# Designing a minibinder for PilT

The site on the twitching motility protein PilT from Skermanella stibiiresistens poses a problem of mixed chemistry. Its helices present oily leucine, isoleucine and phenylalanine side chains beside polar and charged groups. A binder has to cover such a surface without stranding groups that would rather face water. Ours is an 82-residue minibinder.

Target sequence, possibly a single domain: MLLDTHVLVWLFEGLSRLGDQARQMTANHFSANRVMVSAISFWEIAMLAQRGKILDRVDTAAWRETVLSIGLVEIPMTGRIGVAAAHLFDFHPDPADRIIVATALSENAPLLTADRKILAWSGHLATFDATT

Starting binder: GPVSPEKEAIIRQIVEDYDPDDLPAFLRQIKANKFTGAEIVRVMELLKEKGGSKAAAEVIRRYLPFFPRDDPSFKRLKEIAQ

Modelled complex:
């Protein structure tokens, strides 16, 4: 199961927006070593933290090491994923969302997200609403 | 549940090596040993004994979101973290 960027933050920061079913799914996949995150999610988190939007005064490099040391699997941003992200049919232009969706497709993994545009996308991707 | 004497010795060494300035190293040791819920509870009990309630709570807070809610150890970990 691949986590969208905001889901990763909610899990680690204990935020109430994550729904009970989404929590249980994450815990079940974690016990199987099947919780994944895109490398681009750490870029997004680092940018938001630098702008003071999230993770109040946190060293994001150390935060990433903690996330991975717990047992989440980081999926690299390959050229193959980059091309696949560009080729997504009828998808919105945000580069990070395109890479996350393309990564989930490449891994043949469901995506856990609260992004309504991703949840409503007509492509062949299994998605789960992180707020349920 | 009870932890075997062999696992107890491993857990005690991991806790002895705990460095609050290198949390990832501690977490990697737990992952490498593939501890059960009961064994993770024992790690946190011993961490609380060595480093106090704050040390244990900080480690548990990082771990707890990935712990199944229906696991018997979930409630125990929350209690240790208080």
């Amino acid at each position: 199961m691949l986590l969208d960027t905001h889901v990763l933050v909610w899990l680690f920061e204990g935020l109430s927006r994550l729904g009970d079913q989404a929590r249980q799914m994450t815990a079940n996949h974690f016990s199987a070593n099947r919780v994944m995150v895109s490398a681009i999610s750490f870029w997004e988190i680092a940018m938001l933290a630098q702008r003071g939007k999230i993770l109040d005064r946190v060293d994001t490099a150390a935060w990433r090491e903690t996330v991975l040391s717990i047992g989440l699997v980081e999926i690299p941003m390959t050229g193959r994923i980059g091309v696949a992200a560009a080729h997504l049919f009828d998808f919105h232009p945000d580069p990070a969302d395109r890479i996350i969706v393309a990564t989930a497709l490449s891994e043949n993994a469901p995506l856990l997200t609260a992004d309504r545009k991703i949840l409503a996308w007509s492509g062949h991707l299994a998605t789960f609403d992180a707020t349920t | 549940g009870p932890v075997s004497p062999e696992k107890e010795a491993i857990i005690r060494q991991i806790v002895e090596d705990y460095d609050p300035d290198d949390l990832p190293a501690f977490l990697r040791q737990i992952k490498a040993n593939k501890f059960t819920g009961a064994e993770i509870v024992r790690v946190m009990e011993l961490l609380k004994e060595k480093g106090g309630s704050k040390a244990a709570a900080e480690v548990i807070r990082r771990y707890l979101p990935f712990f199944p809610r229906d696991d018997p150890s979930f409630k125990r970990l929350k209690e240790i973290a208080q």

The structures and binding effects here are all computed estimates, and none has been measured. Each candidate makes its substitutions in the parent, the best binder so far, and is compared with it.

## Helix 2 and the loop after helix 4

Q: Is changing proline 65 to valine and phenylalanine 66 to leucine likely to strengthen binding?

A: No, it probably weakens it greatly. In the parent, loop residue Pro65 touches target Leu11, while Phe66 fills a largely hydrophobic patch of target Phe12, Thr26, Phe30, Ile70 and Leu72. The candidate finds no reliable binding position. A looser backbone, a smaller side chain or both could be responsible.

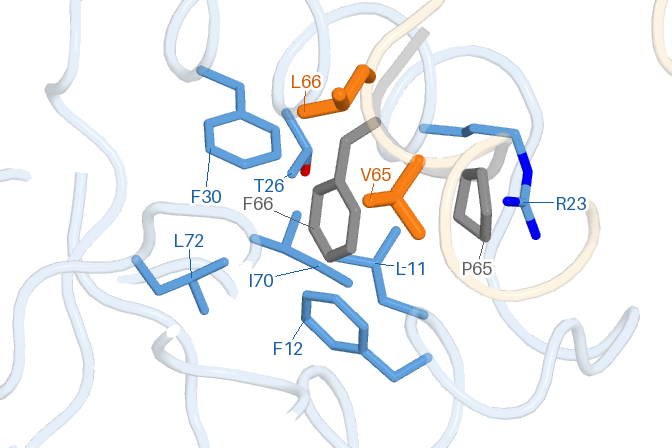
Proline 65 to valine and phenylalanine 66 to leucine near target Leu11, Phe12 and Phe30, with old side chains gray, new ones orange and target residues blue. Here and below, any dashes link polar atoms that lie close in one sampled model; the text counts only contacts that most of the models share.

Q: Which direction does predicted binding move with leucine 27 to glutamate?

A: Sharply downward. Leu27, on helix 2, rests against target Ser69 and Ile70, and with glutamate no convincing complex forms. Burying a carboxylate against isoleucine presumably costs hydration with little in return.

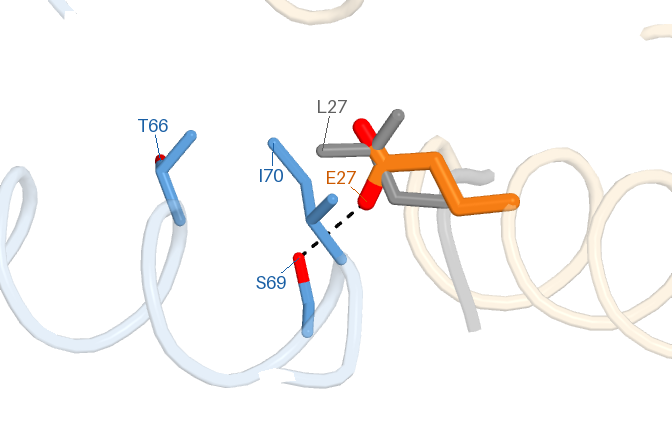
Leucine 27 to glutamate beside target Thr66, Ser69 and Ile70.

Q: Is the proline 72 to aspartate candidate a weaker or stronger partner for the target?

A: Much weaker, the prediction suggests. Pro72, in helix 5, has no lasting contact with the target, yet the candidate's placement becomes uncertain. The contacts do not explain this.

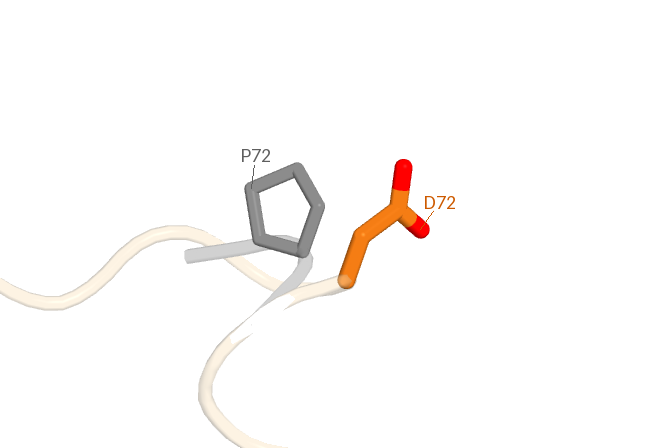
Proline 72 to aspartate, laid onto the parent's pose, with no target residue near enough to draw.

Q: Do leucine 23 to threonine and proline 24 to leucine favour or disfavour binding?

A: They are predicted to disfavour it strongly. On helix 2, Leu23 grazes target Thr66 and Pro24 lies against target Glu65. The candidate has no dependable fit. Either substitution might unsettle this end of the helix.

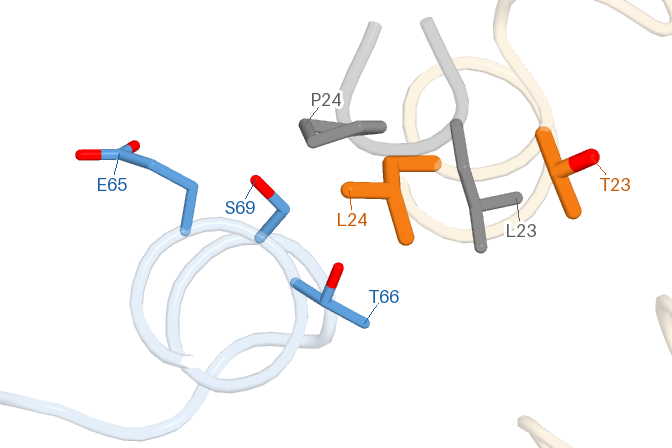
Leucine 23 to threonine and proline 24 to leucine near target Glu65, Thr66 and Ser69.

Q: Does pairing arginine 28 to glutamate with phenylalanine 66 to tyrosine favour binding or disfavour it?

A: It disfavours it heavily in the model. The parent's Arg28 hydrogen-bonds to target Ser69 and its Phe66 sits in the hydrophobic patch, but the candidate cannot be placed with confidence. Glutamate could repel nearby target Glu65, and tyrosine brings a hydroxyl into oily surroundings.

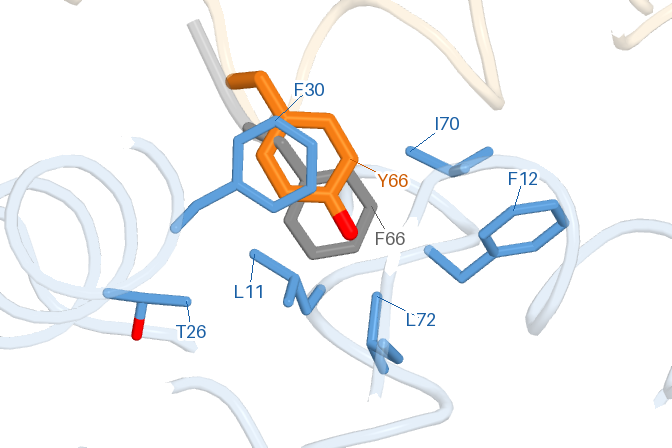
Phenylalanine 66 to tyrosine among target Phe12, Thr26, Phe30, Ile70 and Leu72.

Q: What do isoleucine 14 to leucine and leucine 27 to phenylalanine do to predicted affinity?

A: They raise it, and this candidate becomes the parent. Position 14, in helix 1, stays clear of the target. Phe27 keeps leucine's contacts with target Ser69 and Ile70 and also reaches target Thr66. Binder Arg61 gains a salt bridge and a hydrogen bond to target Glu13, while Arg28 loses its hydrogen bond to target Ser69. The ring's wider coverage is a plausible cause, though neither substitution is tested alone.

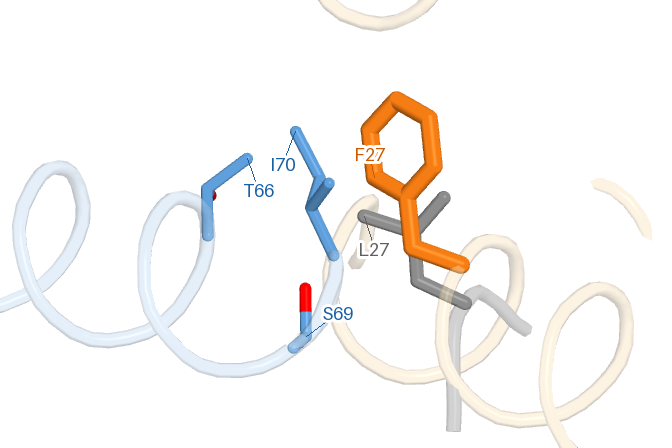
Leucine 27 to phenylalanine against target Thr66, Ser69 and Ile70.

## The rim and the supporting scaffold

Q: Is combining lysine 31 to phenylalanine with arginine 69 to histidine likely to strengthen binding?

A: No, it probably weakens it severely. Position 31, on helix 2, leaves target Gly71 for target Ala27, Phe30 and Ser31. In the loop, Arg69's salt bridge to target Asp20 disappears, and histidine only brushes target Gly14 and Arg23. The binder shifts, pulling Pro24 and Phe27 off target Thr66, so the new hydrophobic contacts seem to come at the expense of the old fit.

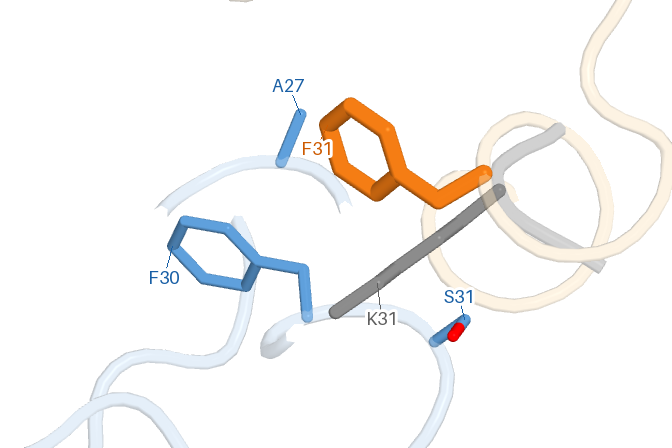
Lysine 31 to phenylalanine near target Ala27, Phe30 and Ser31, with the old binder laid onto the new pose.

Q: Which way is binding expected to move with arginine 62 to valine and arginine 69 to serine?

A: Downward. Val62, in helix 4, keeps arginine's contact with target Phe12 and adds target Ile70. Ser69 trades the salt bridge to target Asp20 for hydrogen bonding to target Gln24, and binder Arg61 lets go of target Glu13. The lost charge pairing may outweigh the new contacts.

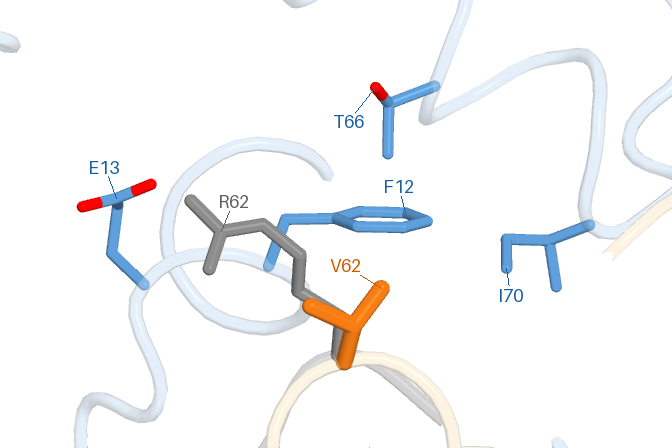
Arginine 62 to valine near target Phe12, Glu13, Thr66 and Ile70.

Q: With lysine 34 to glycine and isoleucine 40 to leucine, is the binder a weaker or stronger partner?

A: Stronger, by prediction, so both pass into the new parent. Neither loop position 34 nor position 40 in helix 3 steadily touches the target, before or after. Glycine might ease a turn and leucine might suit the helix, but the contacts offer no explanation.

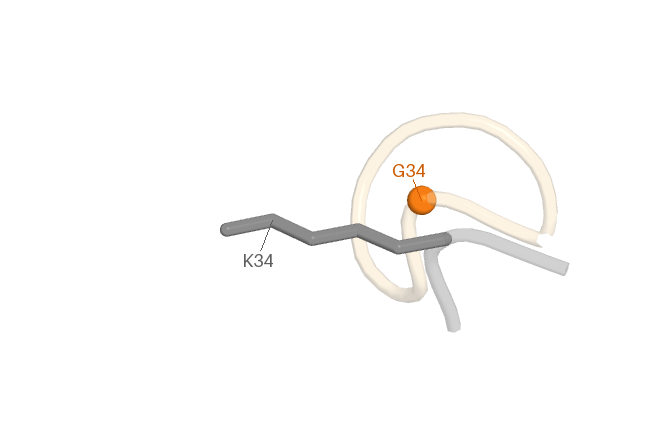
Lysine 34 to glycine, with no target residue close enough to show.

## The hydrophobic patch and its neighbours

Q: Do arginine 61 to alanine and phenylalanine 66 to glutamate favour or disfavour binding?

A: They are computed to disfavour it greatly, leaving no trustworthy complex. Alanine cannot make Arg61's hydrogen bond to the backbone of target Glu13. Glutamate puts a charge where Phe66 meets target Leu11, Phe30, Ile70 and Leu72. Both changes are plausibly costly.

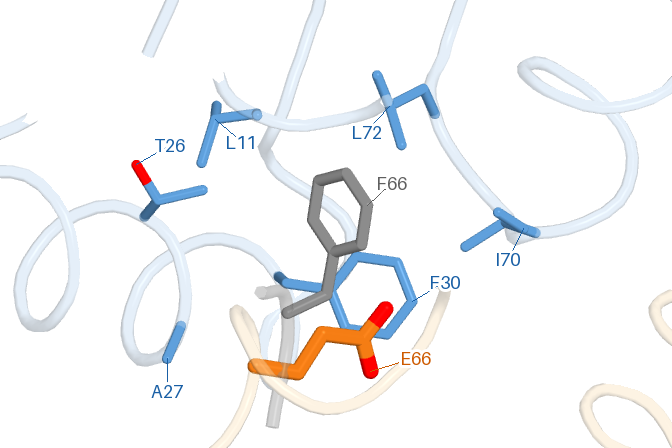
Phenylalanine 66 to glutamate, laid onto the parent's pose, among target Leu11, Phe30, Ile70 and Leu72.

Q: Does phenylalanine 27 to leucine, together with lysine 31 to arginine, favour binding or disfavour it?

A: It disfavours it, the model suggests. Arg31 reproduces lysine's hydrogen bond to target Asn33 and its contact with target Gly71. Leu27 holds target Ser69 and Ile70 but falls short of target Thr66, and binder Arg62 loses a salt bridge to target Glu13. This fits a preference for the ring at 27 without proving it.

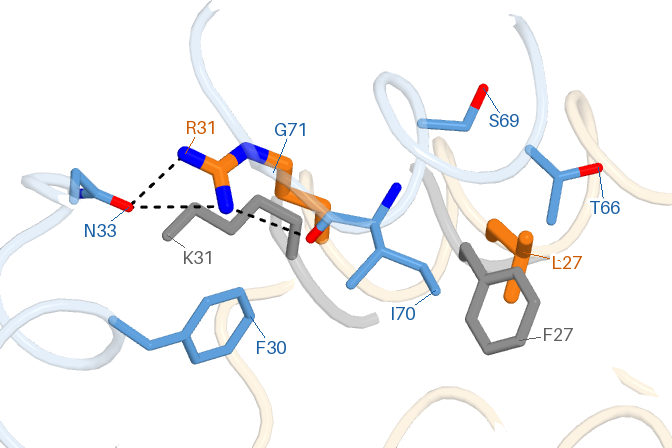
Phenylalanine 27 to leucine and lysine 31 to arginine near target Asn33, Thr66, Ile70 and Gly71.

Q: What do phenylalanine 27 to methionine and arginine 69 to lysine do to predicted affinity?

A: They lower it considerably. Met27 touches the same target residues as the ring, and Lys69 forms a salt bridge to target Asp20 that this parent lacks. Binder Arg62, however, loses target Phe12 and Glu13. These contacts hardly account for so large a drop, though a flexible chain may fill the space less firmly than a ring.

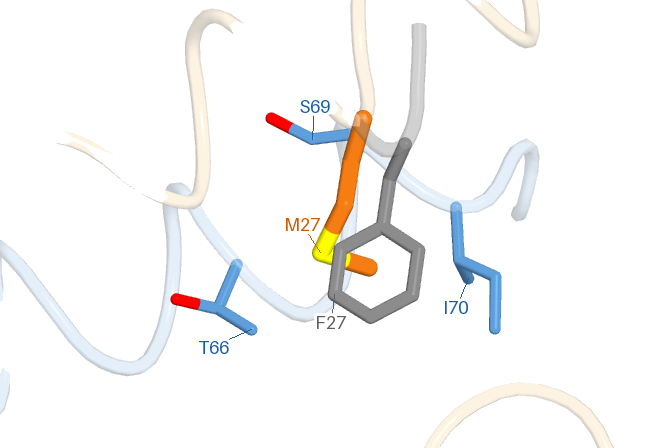
Phenylalanine 27 to methionine beside target Thr66, Ser69 and Ile70.

Q: Is changing proline 65 to lysine and phenylalanine 67 to lysine likely to strengthen binding?

A: No, it probably weakens it drastically. The parent's Pro65 meets target Leu11 and its Phe67 skims target Ala27, whereas the candidate has no settled position. Flexible, charged side chains on both sides of Phe66 may disturb the loop that presents it.

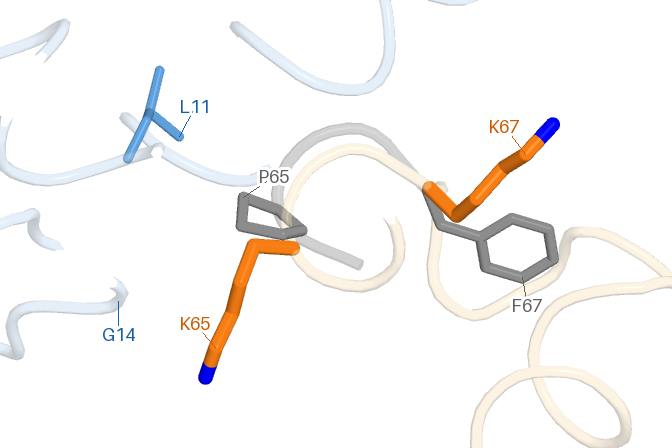
Proline 65 to lysine and phenylalanine 67 to lysine near target Leu11 and Gly14.

Q: Which direction does modelled binding move with phenylalanine 66 to tyrosine and proline 68 to arginine?

A: Steeply downward, with no credible binding arrangement. Phe66 occupies the hydrophobic patch, while Pro68 only just reaches target Ala27. The hydroxyl may fit poorly, and losing proline may loosen the loop.

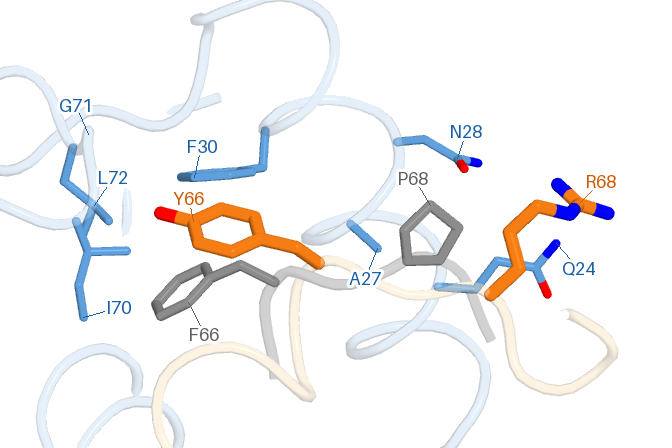
Phenylalanine 66 to tyrosine and proline 68 to arginine, laid onto the parent's pose, near target Gln24, Ala27, Phe30 and Leu72.

Q: With phenylalanine 66 to tyrosine alone, is the binder a weaker or stronger partner?

A: Weaker, the prediction indicates. Tyr66 still touches target Leu11, Thr26, Phe30, Ile70 and Leu72, and binder Arg28 gains a salt bridge to target Glu65. The hydroxyl probably pays for burial without finding a partner. Since the complex survives here, the larger losses with tyrosine likely involve the accompanying substitutions too.

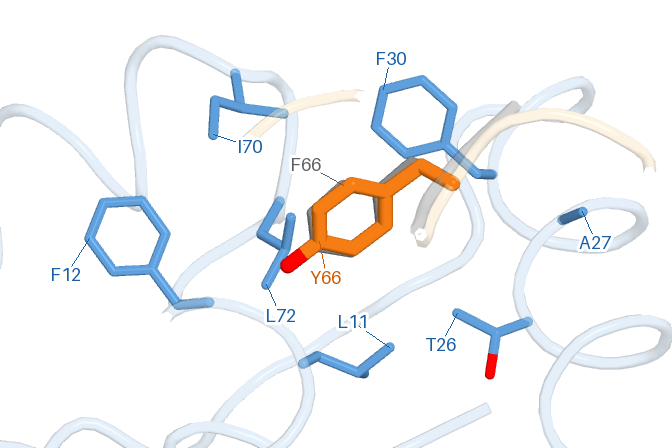
Phenylalanine 66 to tyrosine among target Leu11, Thr26, Phe30, Ile70 and Leu72.

## Helix 4 and the edges of the site

Q: Does arginine 69 to lysine, by itself, favour or disfavour binding?

A: It is predicted to do neither, and the parent stays. Arg69 lies against target Arg23, positive beside positive. Lysine gives up that contact and pairs with target Asp20, an exchange that apparently balances out. This points to methionine 27, alone or in combination, as the problem in the earlier pair.

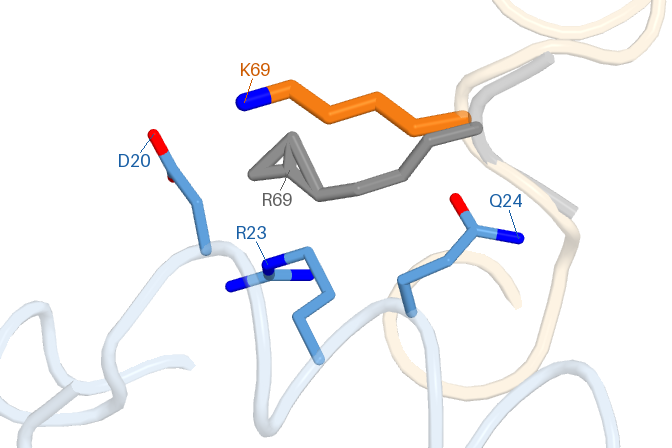
Arginine 69 to lysine near target Asp20, Arg23 and Gln24.

Q: Does combining lysine 31 to leucine with arginine 61 to glutamate favour binding or disfavour it?

A: It disfavours it markedly in the model, and the binder's position becomes unreliable. Leucine cannot replace Lys31's hydrogen bond to target Asn33. Glutamate removes Arg61's bond to the backbone of target Glu13 and may repel that residue's side chain. Their separate costs are unknown.

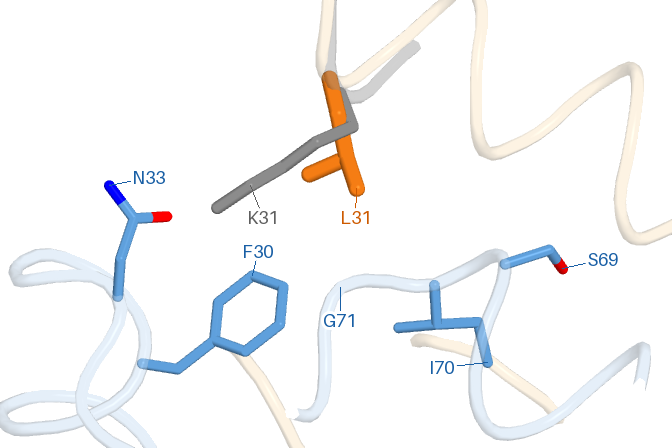
Lysine 31 to leucine, laid onto the parent's pose, near target Phe30, Asn33 and Gly71.

Q: What does arginine 62 to tryptophan do to predicted affinity?

A: It raises it, making this candidate the parent. Arg62 touches target Phe12 and forms a salt bridge with target Glu13. Trp62 gives up the bridge but spans target Phe12, Thr66 and Ile70. Binder Arg61 also gains a hydrogen bond to the backbone of target Phe12, Pro65 reaches that same residue, and Arg28 pairs with target Glu65. The broad indole probably covers this surface more fully than arginine or valine can.

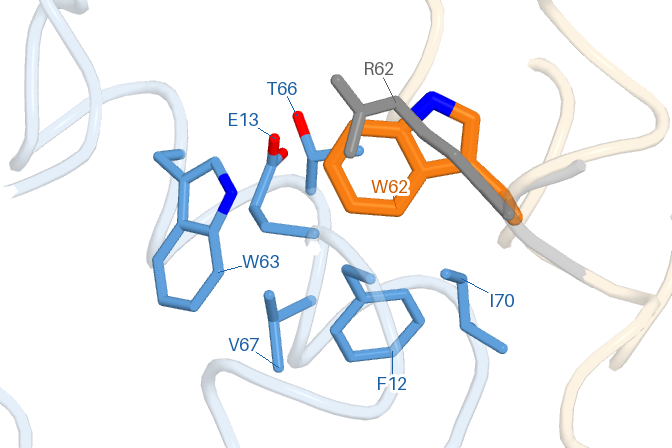
Arginine 62 to tryptophan near target Phe12, Glu13, Thr66 and Ile70.

Q: Is pairing lysine 31 to isoleucine with proline 65 to valine likely to strengthen binding?

A: No, it probably weakens it greatly. In the parent, Lys31 bonds to target Asn33 and Pro65 nestles against target Leu11, Phe12 and Leu15. The candidate lacks a well-defined binding position. Isoleucine cannot make that hydrogen bond, and valine, though hydrophobic, lacks proline's backbone constraint, so either may matter.

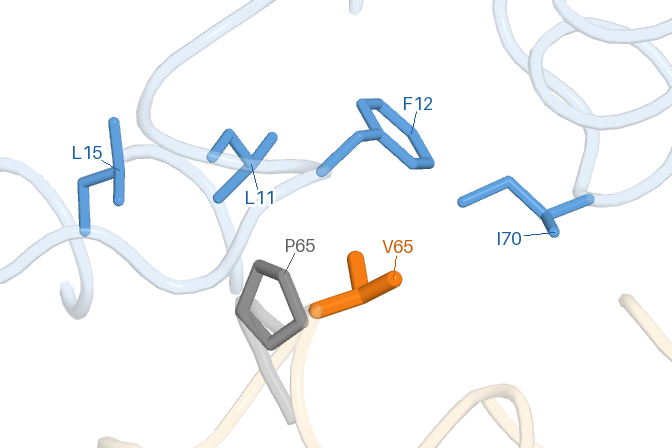
Proline 65 to valine near target Leu11, Phe12, Leu15 and Ile70.

## What this target wants from a binder

The best design overall carries isoleucine 14 to leucine, leucine 27 to phenylalanine, lysine 34 to glycine, isoleucine 40 to leucine and arginine 62 to tryptophan. Its interface is modelled with confidence, and it is predicted to bind far better than the starting binder.

Final binder: GPVSPEKEAIIRQLVEDYDPDDLPAFFRQIKANGFTGAELVRVMELLKEKGGSKAAAEVIRWYLPFFPRDDPSFKRLKEIAQ

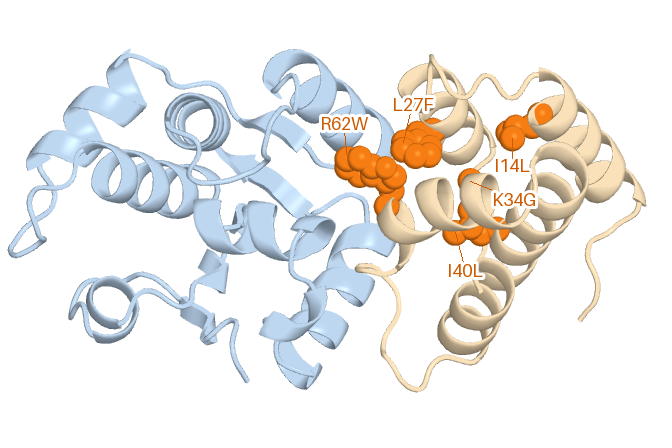
The final complex, with the target pale blue, the binder pale orange and side chains that differ from the start as orange spheres.

The predictions favour aromatic side chains gathered around target Ile70. Binder Phe66 fills the patch that includes target Phe30 and Leu72, Trp62 reaches across to target Phe12, and Phe27 covers target Thr66 and Ser69. Evidence from single substitutions is clearest for tryptophan at 62 and for phenylalanine over tyrosine at 66.

At the rim, they favour positively charged binder residues: Arg28 by target Glu65, Lys31 by target Asn33, Arg61 by target Glu13, and arginine or lysine at 69 by target Asp20. Most of this support comes from paired substitutions and is less certain.

They argue against acidic residues at binder positions 27 and 66, and against hydrophobic replacements for Lys31. They also favour keeping binder prolines 24, 65, 68 and 72, although only Pro72 is tested alone. Positions away from the target can shift predicted binding in either direction, so the scaffold needs as much care as the side chains it presents.